# Editing a minibinder against a Streptomyces trypsin-co-occurring domain

The binder covers a helix, a neighbouring strand and nearby loops on the target, a trypsin-co-occurring domain-containing protein from Streptomyces.

Target: MGDVVSFALPDGGRVLVEPADEDVYGLQEISVNGSTVVRRAQEGLGEALDGIRRMAAEAHTRMTSLAVAPQRLELEFGVKLSGEAGAVVAKATGEAHLIVRAVWES

Starting binder: SSYKLRYRVTPKGNDLLLDFYFIDEKGEELFHPRITYPKEVFYLVKDEAIEVMKEYASENYGVDEDDIEIIEEKN

Co-folded model of the target and the binder:
């Protein structure tokens, strides 16, 4: 019996995510479609990803504060979406729901 | 039981690429920044960039800097 977690989008849409086995504890069930249970994430997708945005922005700030700022900064990392925890950093291969690649050039 | 910040310097034309690989105690890569500098300025900033990246990794992942081993990867 499978569960999916629903993350709200700012415009009223939703993203459905296949969770890790234990990620659904404590989440509110909001519908059942056949053998699939839909549960509500504790945060919307924007809120879940805001910590990731701040993490990337901080890396950029530190690299541009060096004695000479780099011509180009690239970041790559994986993100797992968790209904209870929001977004967490994961290795880029194999276990991430998303891969984030951010690039700054000057 | 230690975290590693591995780095590699790779030439690309008149530039040098500095790649960092932040590795957890299980050997999993968590984070891979790449910064690009012209060759003529790179060695002015290399050591500072490594130290700043270690500080960033320490603060962002909640790991004591003393528990992060710096490792140069040879090409």
């Amino acid at each position: 019996m499978g569960d999916v977690v629903s993350f709200a989008l700012p415009d009223g849409g939703r993203v459905l995510v296949e969770p890790a086995d234990e990620d659904v504890y404590g989440l509110q069930e909001i519908s059942v479609n056949g053998s699939t249970v839909v549960r509500r994430a504790q945060e919307g997708l924007g809120e879940a990803l805001d910590g990731i945005r701040r993490m990337a922005a901080e890396a950029h700030t530190r690299m541009t504060s060096l004695a000479v700022a780099p011509q180009r900064l690239e970041l790559e990392f994986g993100v797992k979406l968790s209904g209870e925890a929001g977004a967490v950093v994961a290795k880029a291969t194999g276990e991430a729901h998303l891969i984030v690649r951010a690039v700054w050039e000057s | 039981s230690s975290y590693k910040l591995r780095y590699r310097v790779t030439p690309k034309g008149n530039d040098l690429l500095l790649d960092f690989y932040f590795i957890d105690e299980k050997g999993e890569e968590l984070f891979h920044p790449r910064i690009t500098y012209p060759k003529e300025v790179f060695y002015l900033v290399k050591d500072e960039a490594i130290e700043v990246m270690k500080e960033y990794a320490s603060e962002n992942y909640g790991v004591d800097e003393d528990d992060i081993e710096i490792i140069e990867e040879k090409n």

The 75-residue binder lays its third strand alongside the target's Q71 to E76, while its first helix rests against the target's M55 to V68. Every structure and outcome here is computed, and nothing is measured. Each variant edits the binder and is compared with the best design so far.

## T36->E and E48->Q

Problem: Do T36->E and E48->Q improve predicted binding?

Solution: No, it stays roughly level. On the strand, E36 keeps its backbone hydrogen bonds to the target's Q71 and R72 and adds a salt bridge to R72. On the helix, Q48 touches the target's L66 and A67 as glutamate does. The starting design stays.

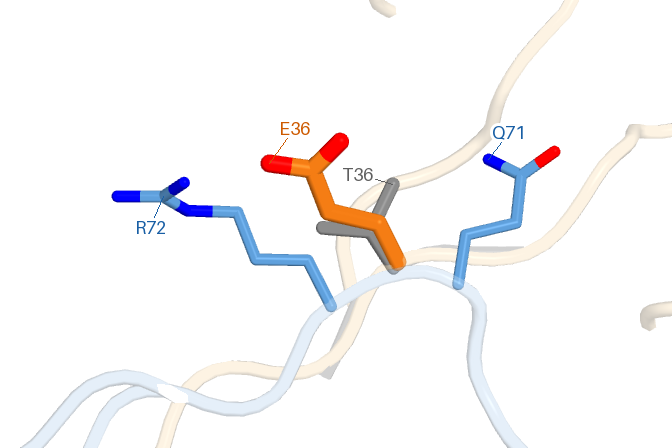
T36->E beside the target's Q71 and R72, with the old side chain gray, the new one orange and target residues blue. These views use one predicted model apiece and draw its polar contacts as dashes; the text follows the consensus of the predictions, so the two can differ.

## R34->D, Y37->F and V41->I

Problem: Is predicted binding better or worse with R34->D, Y37->F and V41->I?

Solution: Far worse, and the variant cannot be placed reliably. Aspartate at 34 would face the target's E74 and might repel it. The other edits alter side chains near the target's V68, so the cause remains open.

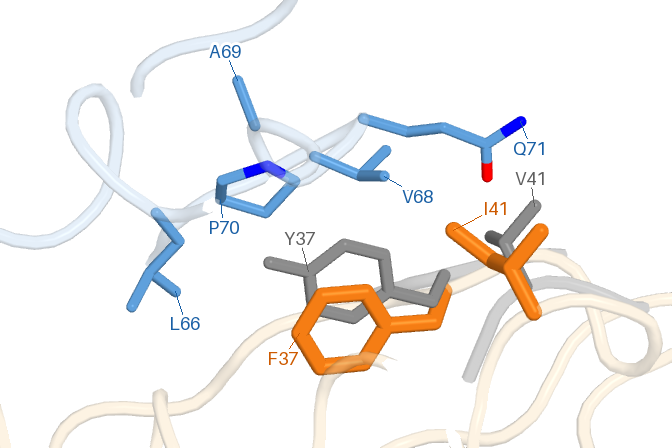
Y37->F and V41->I, laid onto the earlier pose, near the target's V68, A69 and P70.

## H32->K and T36->E

Problem: With H32->K and T36->E, is the binder predicted to become less sticky?

Solution: No, stickier, and both edits are carried forward. K32 keeps its backbone bond to the target's E76 and adds a salt bridge, while E36 bridges to the target's R72. Since the earlier variant with E36 brings no gain, the lysine or the pairing probably matters.

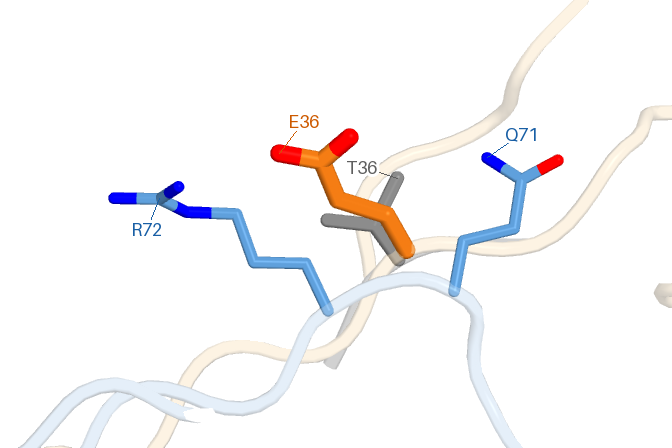
T36->E beside the target's Q71 and R72.

## K32->P

Problem: Which way does K32->P push predicted binding?

Solution: Downward. Both the salt bridge and the backbone bond to the target's E76 disappear, and the binder's F31 and R34 lose packing. Proline has no backbone NH and suits strands poorly, which likely disrupts the pairing.

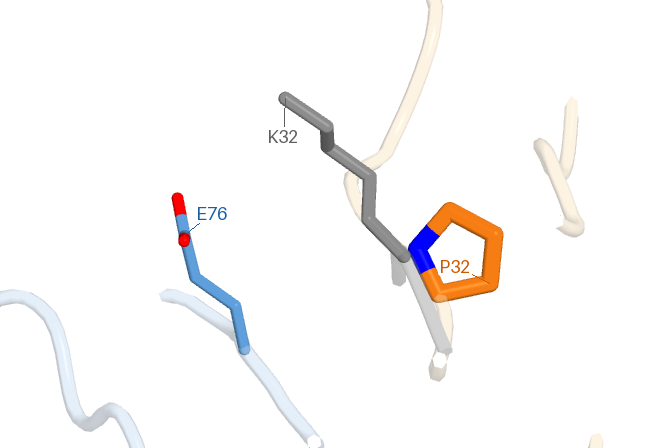
K32->P beside the target's E76.

## K32->R, R34->Y and I35->V

Problem: Do K32->R, R34->Y and I35->V strengthen predicted binding?

Solution: No, they weaken it. R32 stays positive but makes no salt bridge to the target's E76, and the shorter V35 no longer reaches the target's M63. Either loss could outweigh Y34's added packing on the target's R72.

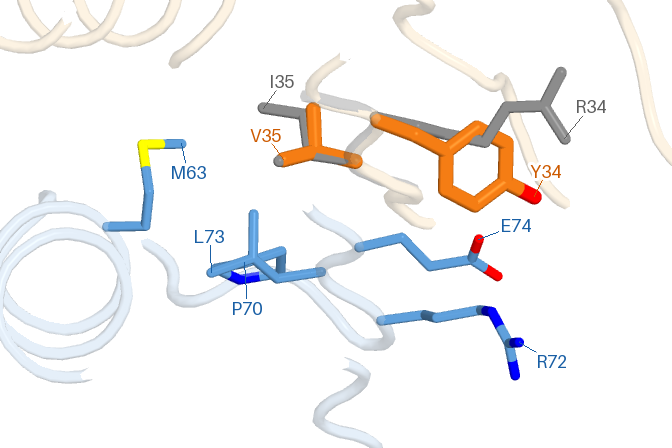
I35->V and R34->Y near the target's M63, R72, L73 and E74.

## I35->L

Problem: Is the I35->L variant expected to bind better or worse?

Solution: Better, and L35 is kept. Both side chains touch the target's M63, P70 and L73, so these contacts do not explain the gain. Leucine branches farther from the backbone and may fit this hydrophobic patch more comfortably.

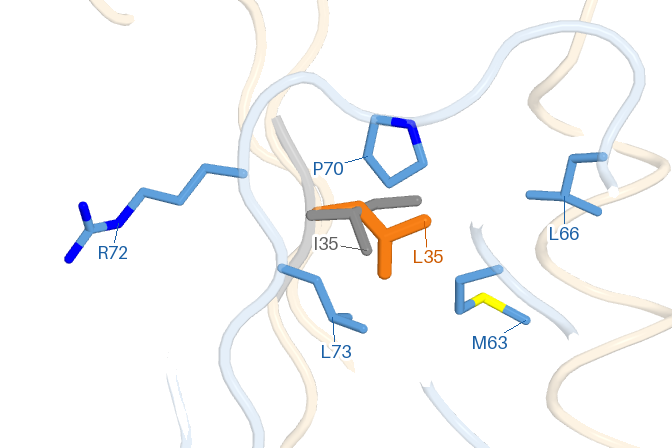
I35->L among the target's M63, P70 and L73.

## Y37->K, A49->R and Y56->V

Problem: Do Y37->K, A49->R and Y56->V make the binder less sticky in the prediction?

Solution: Yes, much less, with no credible pose. Two rings go, one from the target's V68 to P70 loop and one from its helix, while charges arrive near the target's nonpolar V68 and L66. Any of these could be costly.

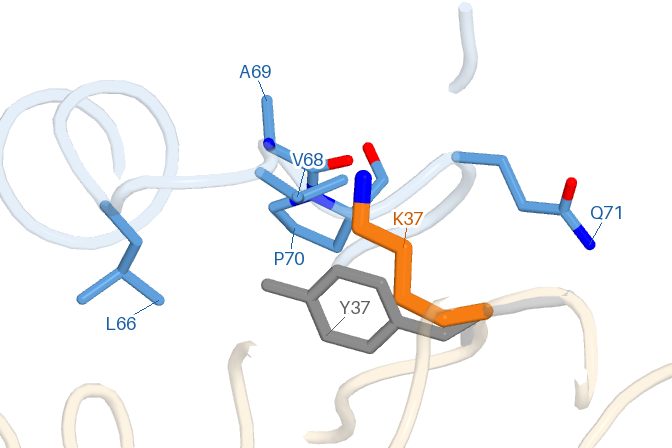
Y37->K, laid onto the earlier pose, near the target's V68, A69 and P70.

## Y56->F

Problem: In which direction does Y56->F move computed binding?

Solution: It barely moves, so Y56 stays. F56 loses the hydrogen bond to the backbone of the target's M55 but packs on that residue and on E58, A59 and R62. The hydroxyl appears dispensable.

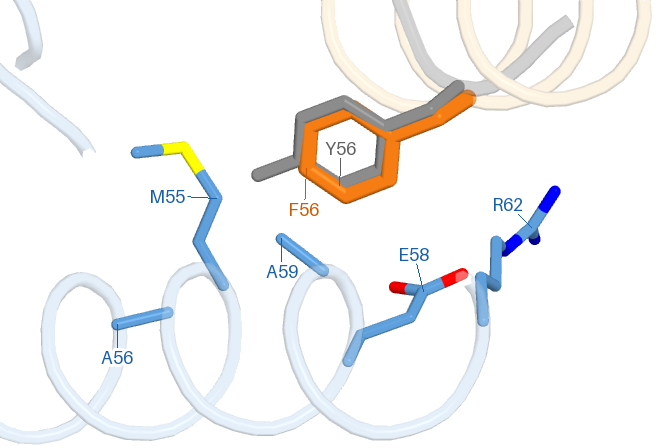
Y56->F against the target's M55, E58, A59 and R62.

## E48->Q

Problem: Does E48->Q improve predicted binding?

Solution: No, it is about the same, and the edit is set aside. Both side chains rest on the target's L66 and hydrogen-bond to its A67 backbone. Neither contact needs a charge.

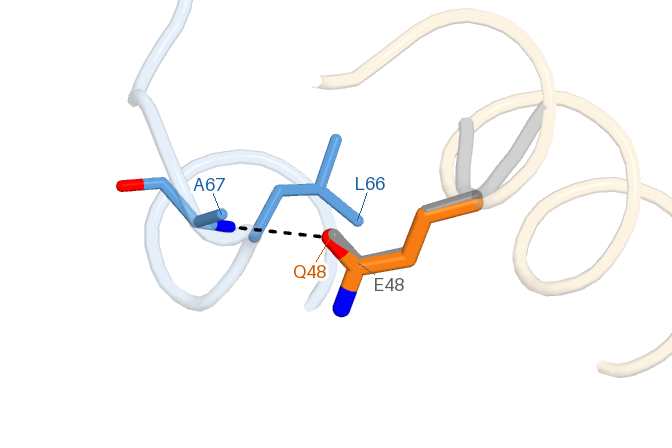
E48->Q beside the target's L66 and A67.

## P38->A, E59->D and N60->A

Problem: Is modelled binding better or worse with P38->A, E59->D and N60->A?

Solution: Neither, and none is kept. A38 trades packing on the target's Q71 for a hydrogen bond through its backbone. On the helix, D59 still bridges to the target's R62 and A60 still touches its M55, so shorter side chains seem sufficient.

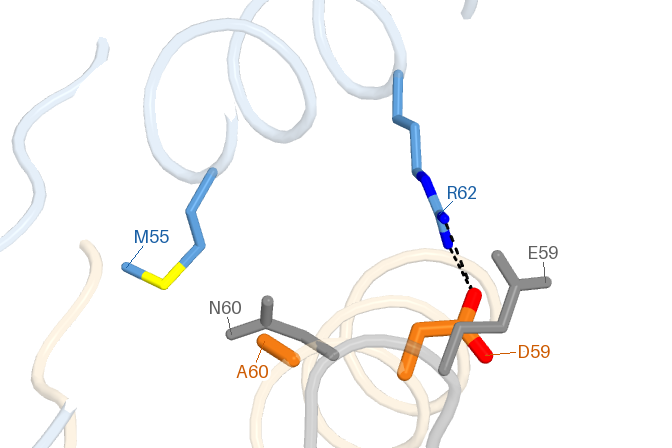
E59->D and N60->A near the target's R62 and M55.

## F31->Y, E59->Q and N60->I

Problem: With F31->Y, E59->Q and N60->I, does predicted stickiness fall?

Solution: No, it holds, and the best design so far stays. Y31 keeps the target's L75 and F77 and also reaches M55, which I60 touches too. Q59 only hydrogen-bonds to the target's R62, but the binder's E55 takes over the salt bridge, perhaps compensating.

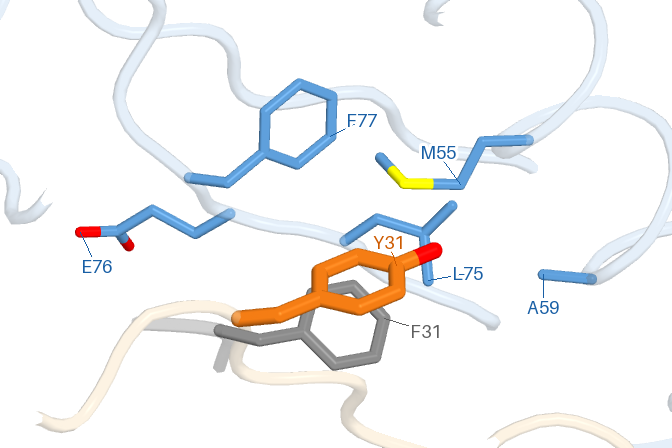
F31->Y near the target's M55, L75 and F77.

## P33->M, R34->H and E48->Q

Problem: Which way do P33->M, R34->H and E48->Q push predicted binding?

Solution: Upward, and all three are carried forward. P33 touches the target's L75, whereas M33 reaches its M63 and L73. H34 preserves the contacts with the target's E74, Q48 drifts from the target's L66 and A67, and the binder's K32 loses its salt bridge. Methionine's hydrophobic reach is a plausible cause, though it is not tested alone.

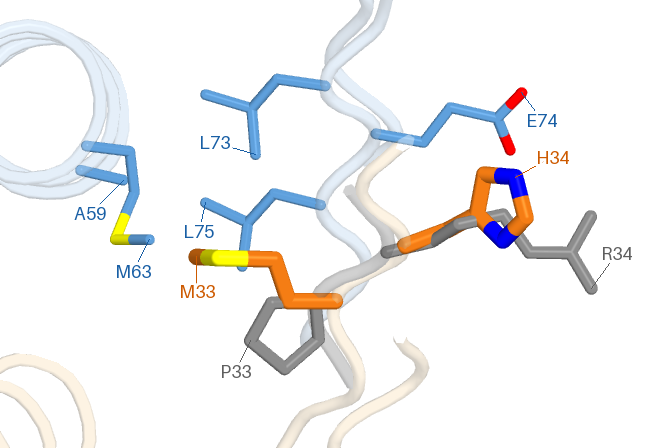
P33->M and R34->H near the target's M63, L73, E74 and L75.

## Y56->F

Problem: Does Y56->F help the updated design's predicted binding?

Solution: No, it stays about level, and tyrosine remains. The hydrogen bond to the target's M55 goes again, while the ring keeps its packing along the target's helix.

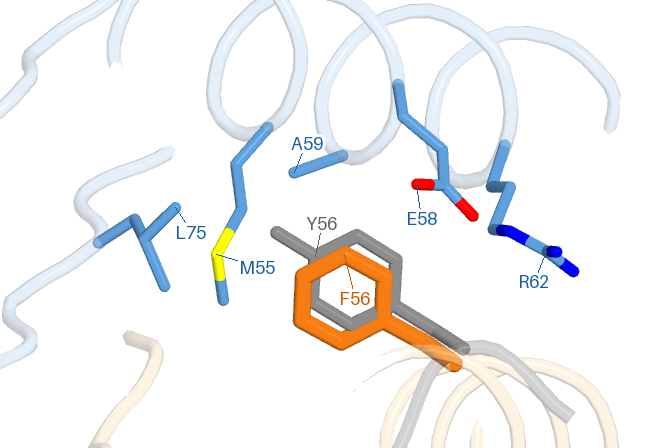
Y56->F against the target's M55, E58, A59 and R62.

## Y37->I, Y56->F and Y61->F

Problem: Is predicted binding better or worse with Y37->I, Y56->F and Y61->F?

Solution: Worse. I37 keeps the target's P70 but loses V68 and A69, and F61 keeps the target's V89 but loses M55. Since Y56->F alone is neutral, these lost contacts are the likelier causes.

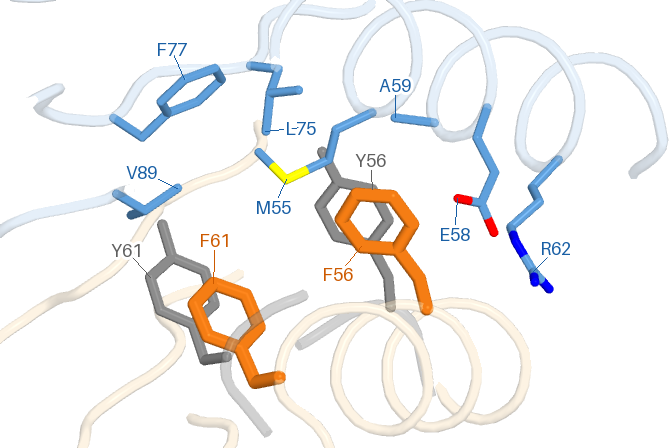
Y56->F and Y61->F near the target's M55, R62 and V89.

## E36->W and Y37->M

Problem: Are E36->W and Y37->M expected to make the binder less sticky?

Solution: Yes. W36 keeps the strand pairing and lies on the target's R72 and E74, but M37 leaves the target's V68 to P70 loop and only grazes Q71. Uncovering that loop may be the cost.

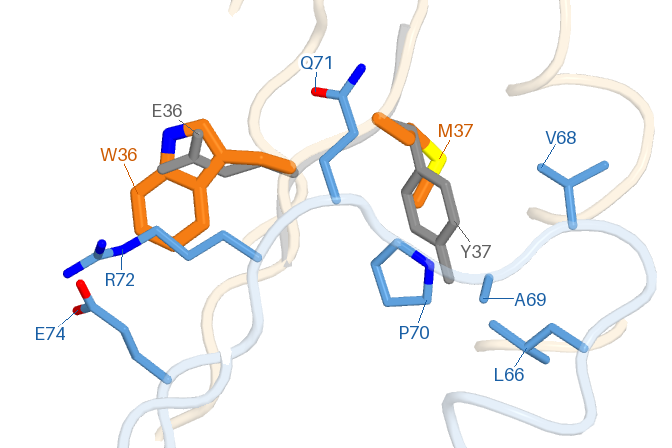
E36->W and Y37->M near the target's V68, P70, R72 and E74.

## L30->V, K32->V and Q48->Y

Problem: Where do L30->V, K32->V and Q48->Y send computed binding?

Solution: Sharply downward, leaving no dependable pose to explain why. The valines shorten side chains that lie on the target's K91 and E76, and tyrosine adds bulk near its L66.

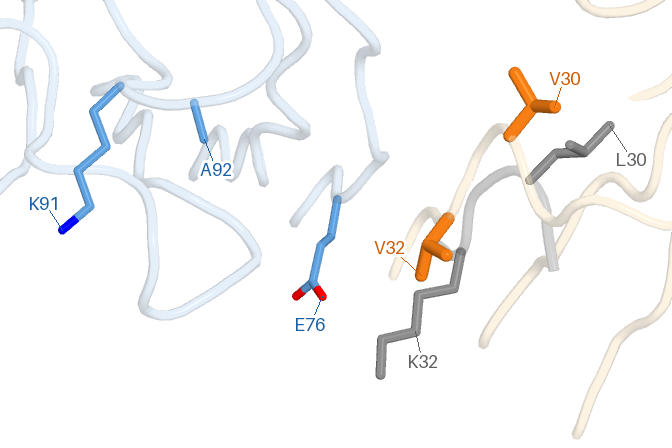
K32->V and L30->V near the target's E76 and K91.

## Y37->F, M53->A and Y61->F

Problem: Do Y37->F, M53->A and Y61->F improve predicted binding?

Solution: No, it is roughly unchanged, so none is kept. F37 covers the target's L66, A69 and P70, F61 retains its M55 and V89, and A53 largely withdraws from its M63. Both phenylalanines seem tolerable here, which points toward their companion edits in the earlier losses.

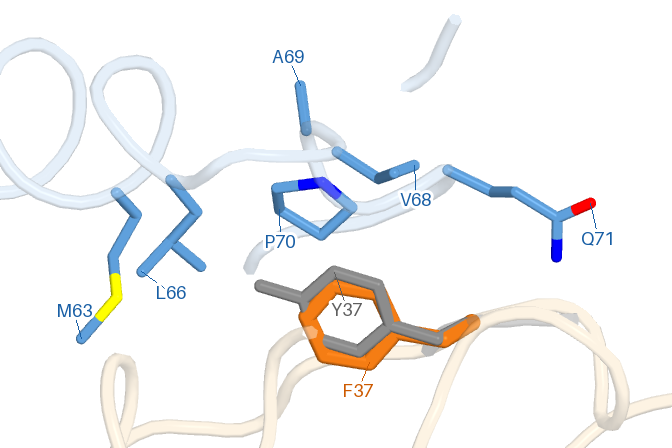
Y37->F near the target's L66, A69 and P70.

## H34->R and P38->S

Problem: Is the variant with H34->R and P38->S predicted to bind better or worse?

Solution: Neither, and the best design so far stays. R34 meets the target's E74 as histidine does, and S38 swaps packing on the target's Q71 for a backbone hydrogen bond. Undoing the histidine at little apparent cost supports M33 as the source of the earlier gain.

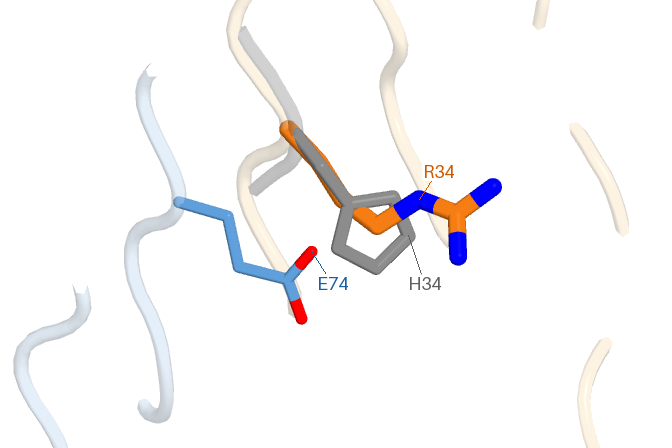
H34->R beside the target's E74.

## L30->D, E36->Y and Y37->A

Problem: With L30->D, E36->Y and Y37->A, does predicted stickiness drop?

Solution: Yes, greatly. D30 still touches the target's K91, and Y36 shifts its packing from the target's R72 to Q71. A37 hydrogen-bonds to Q71 and keeps P70 but uncovers the target's V68 and A69. The missing ring is again a suspect, though not isolated.

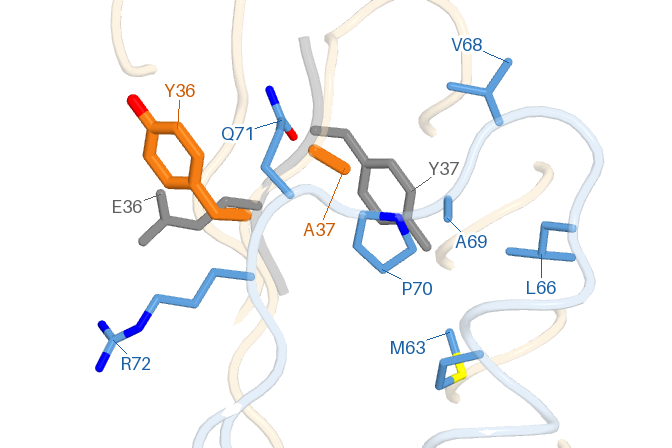
E36->Y and Y37->A near the target's V68, A69, P70, Q71 and R72.

## The resulting design

The best design overall carries H32->K, P33->M, R34->H, I35->L, T36->E and E48->Q. It is predicted to bind far better than the start, with a confidently modelled interface.

Final binder: SSYKLRYRVTPKGNDLLLDFYFIDEKGEELFKMHLEYPKEVFYLVKDQAIEVMKEYASENYGVDEDDIEIIEEKN

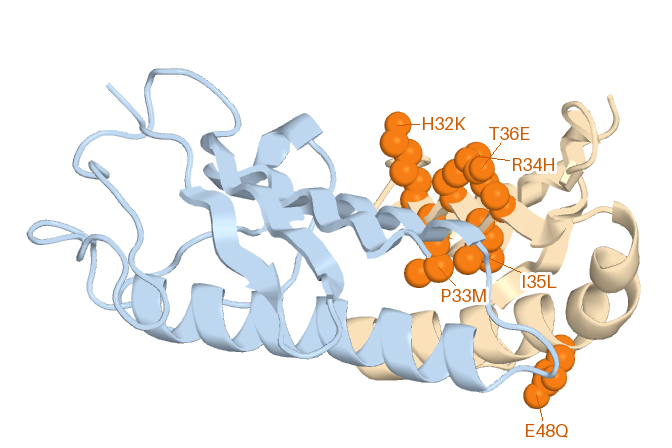
The whole final complex, with the target pale blue, the binder pale orange and side chains that differ from the start as orange spheres.

## What this target wants

The predictions favor a binder strand paired to the target's Q71 to E76 through positions 32, 34 and 36. The preferred side chains are lysine at 32 facing the target's E76, histidine or arginine at 34 facing E74, and glutamate at 36 facing R72, although their salt bridges come and go. Between them, hydrophobic methionine at 33 and leucine at 35 cover the target's M63 and L73. Only the leucine's benefit is shown alone.

Aromatic rings at binder positions 31, 37 and 56 cover the target's L75 and F77, its loop around P70, and its helix, respectively. Tyrosine or phenylalanine appears to serve at each, while binder positions 38, 59 and 60 seem forgiving.

The predictions argue against proline at 32 and, less directly, against removing the ring at 37, since every variant that does so fares worse, always alongside other edits. Aspartate at 34 and valine at 35 deserve caution on similarly indirect evidence.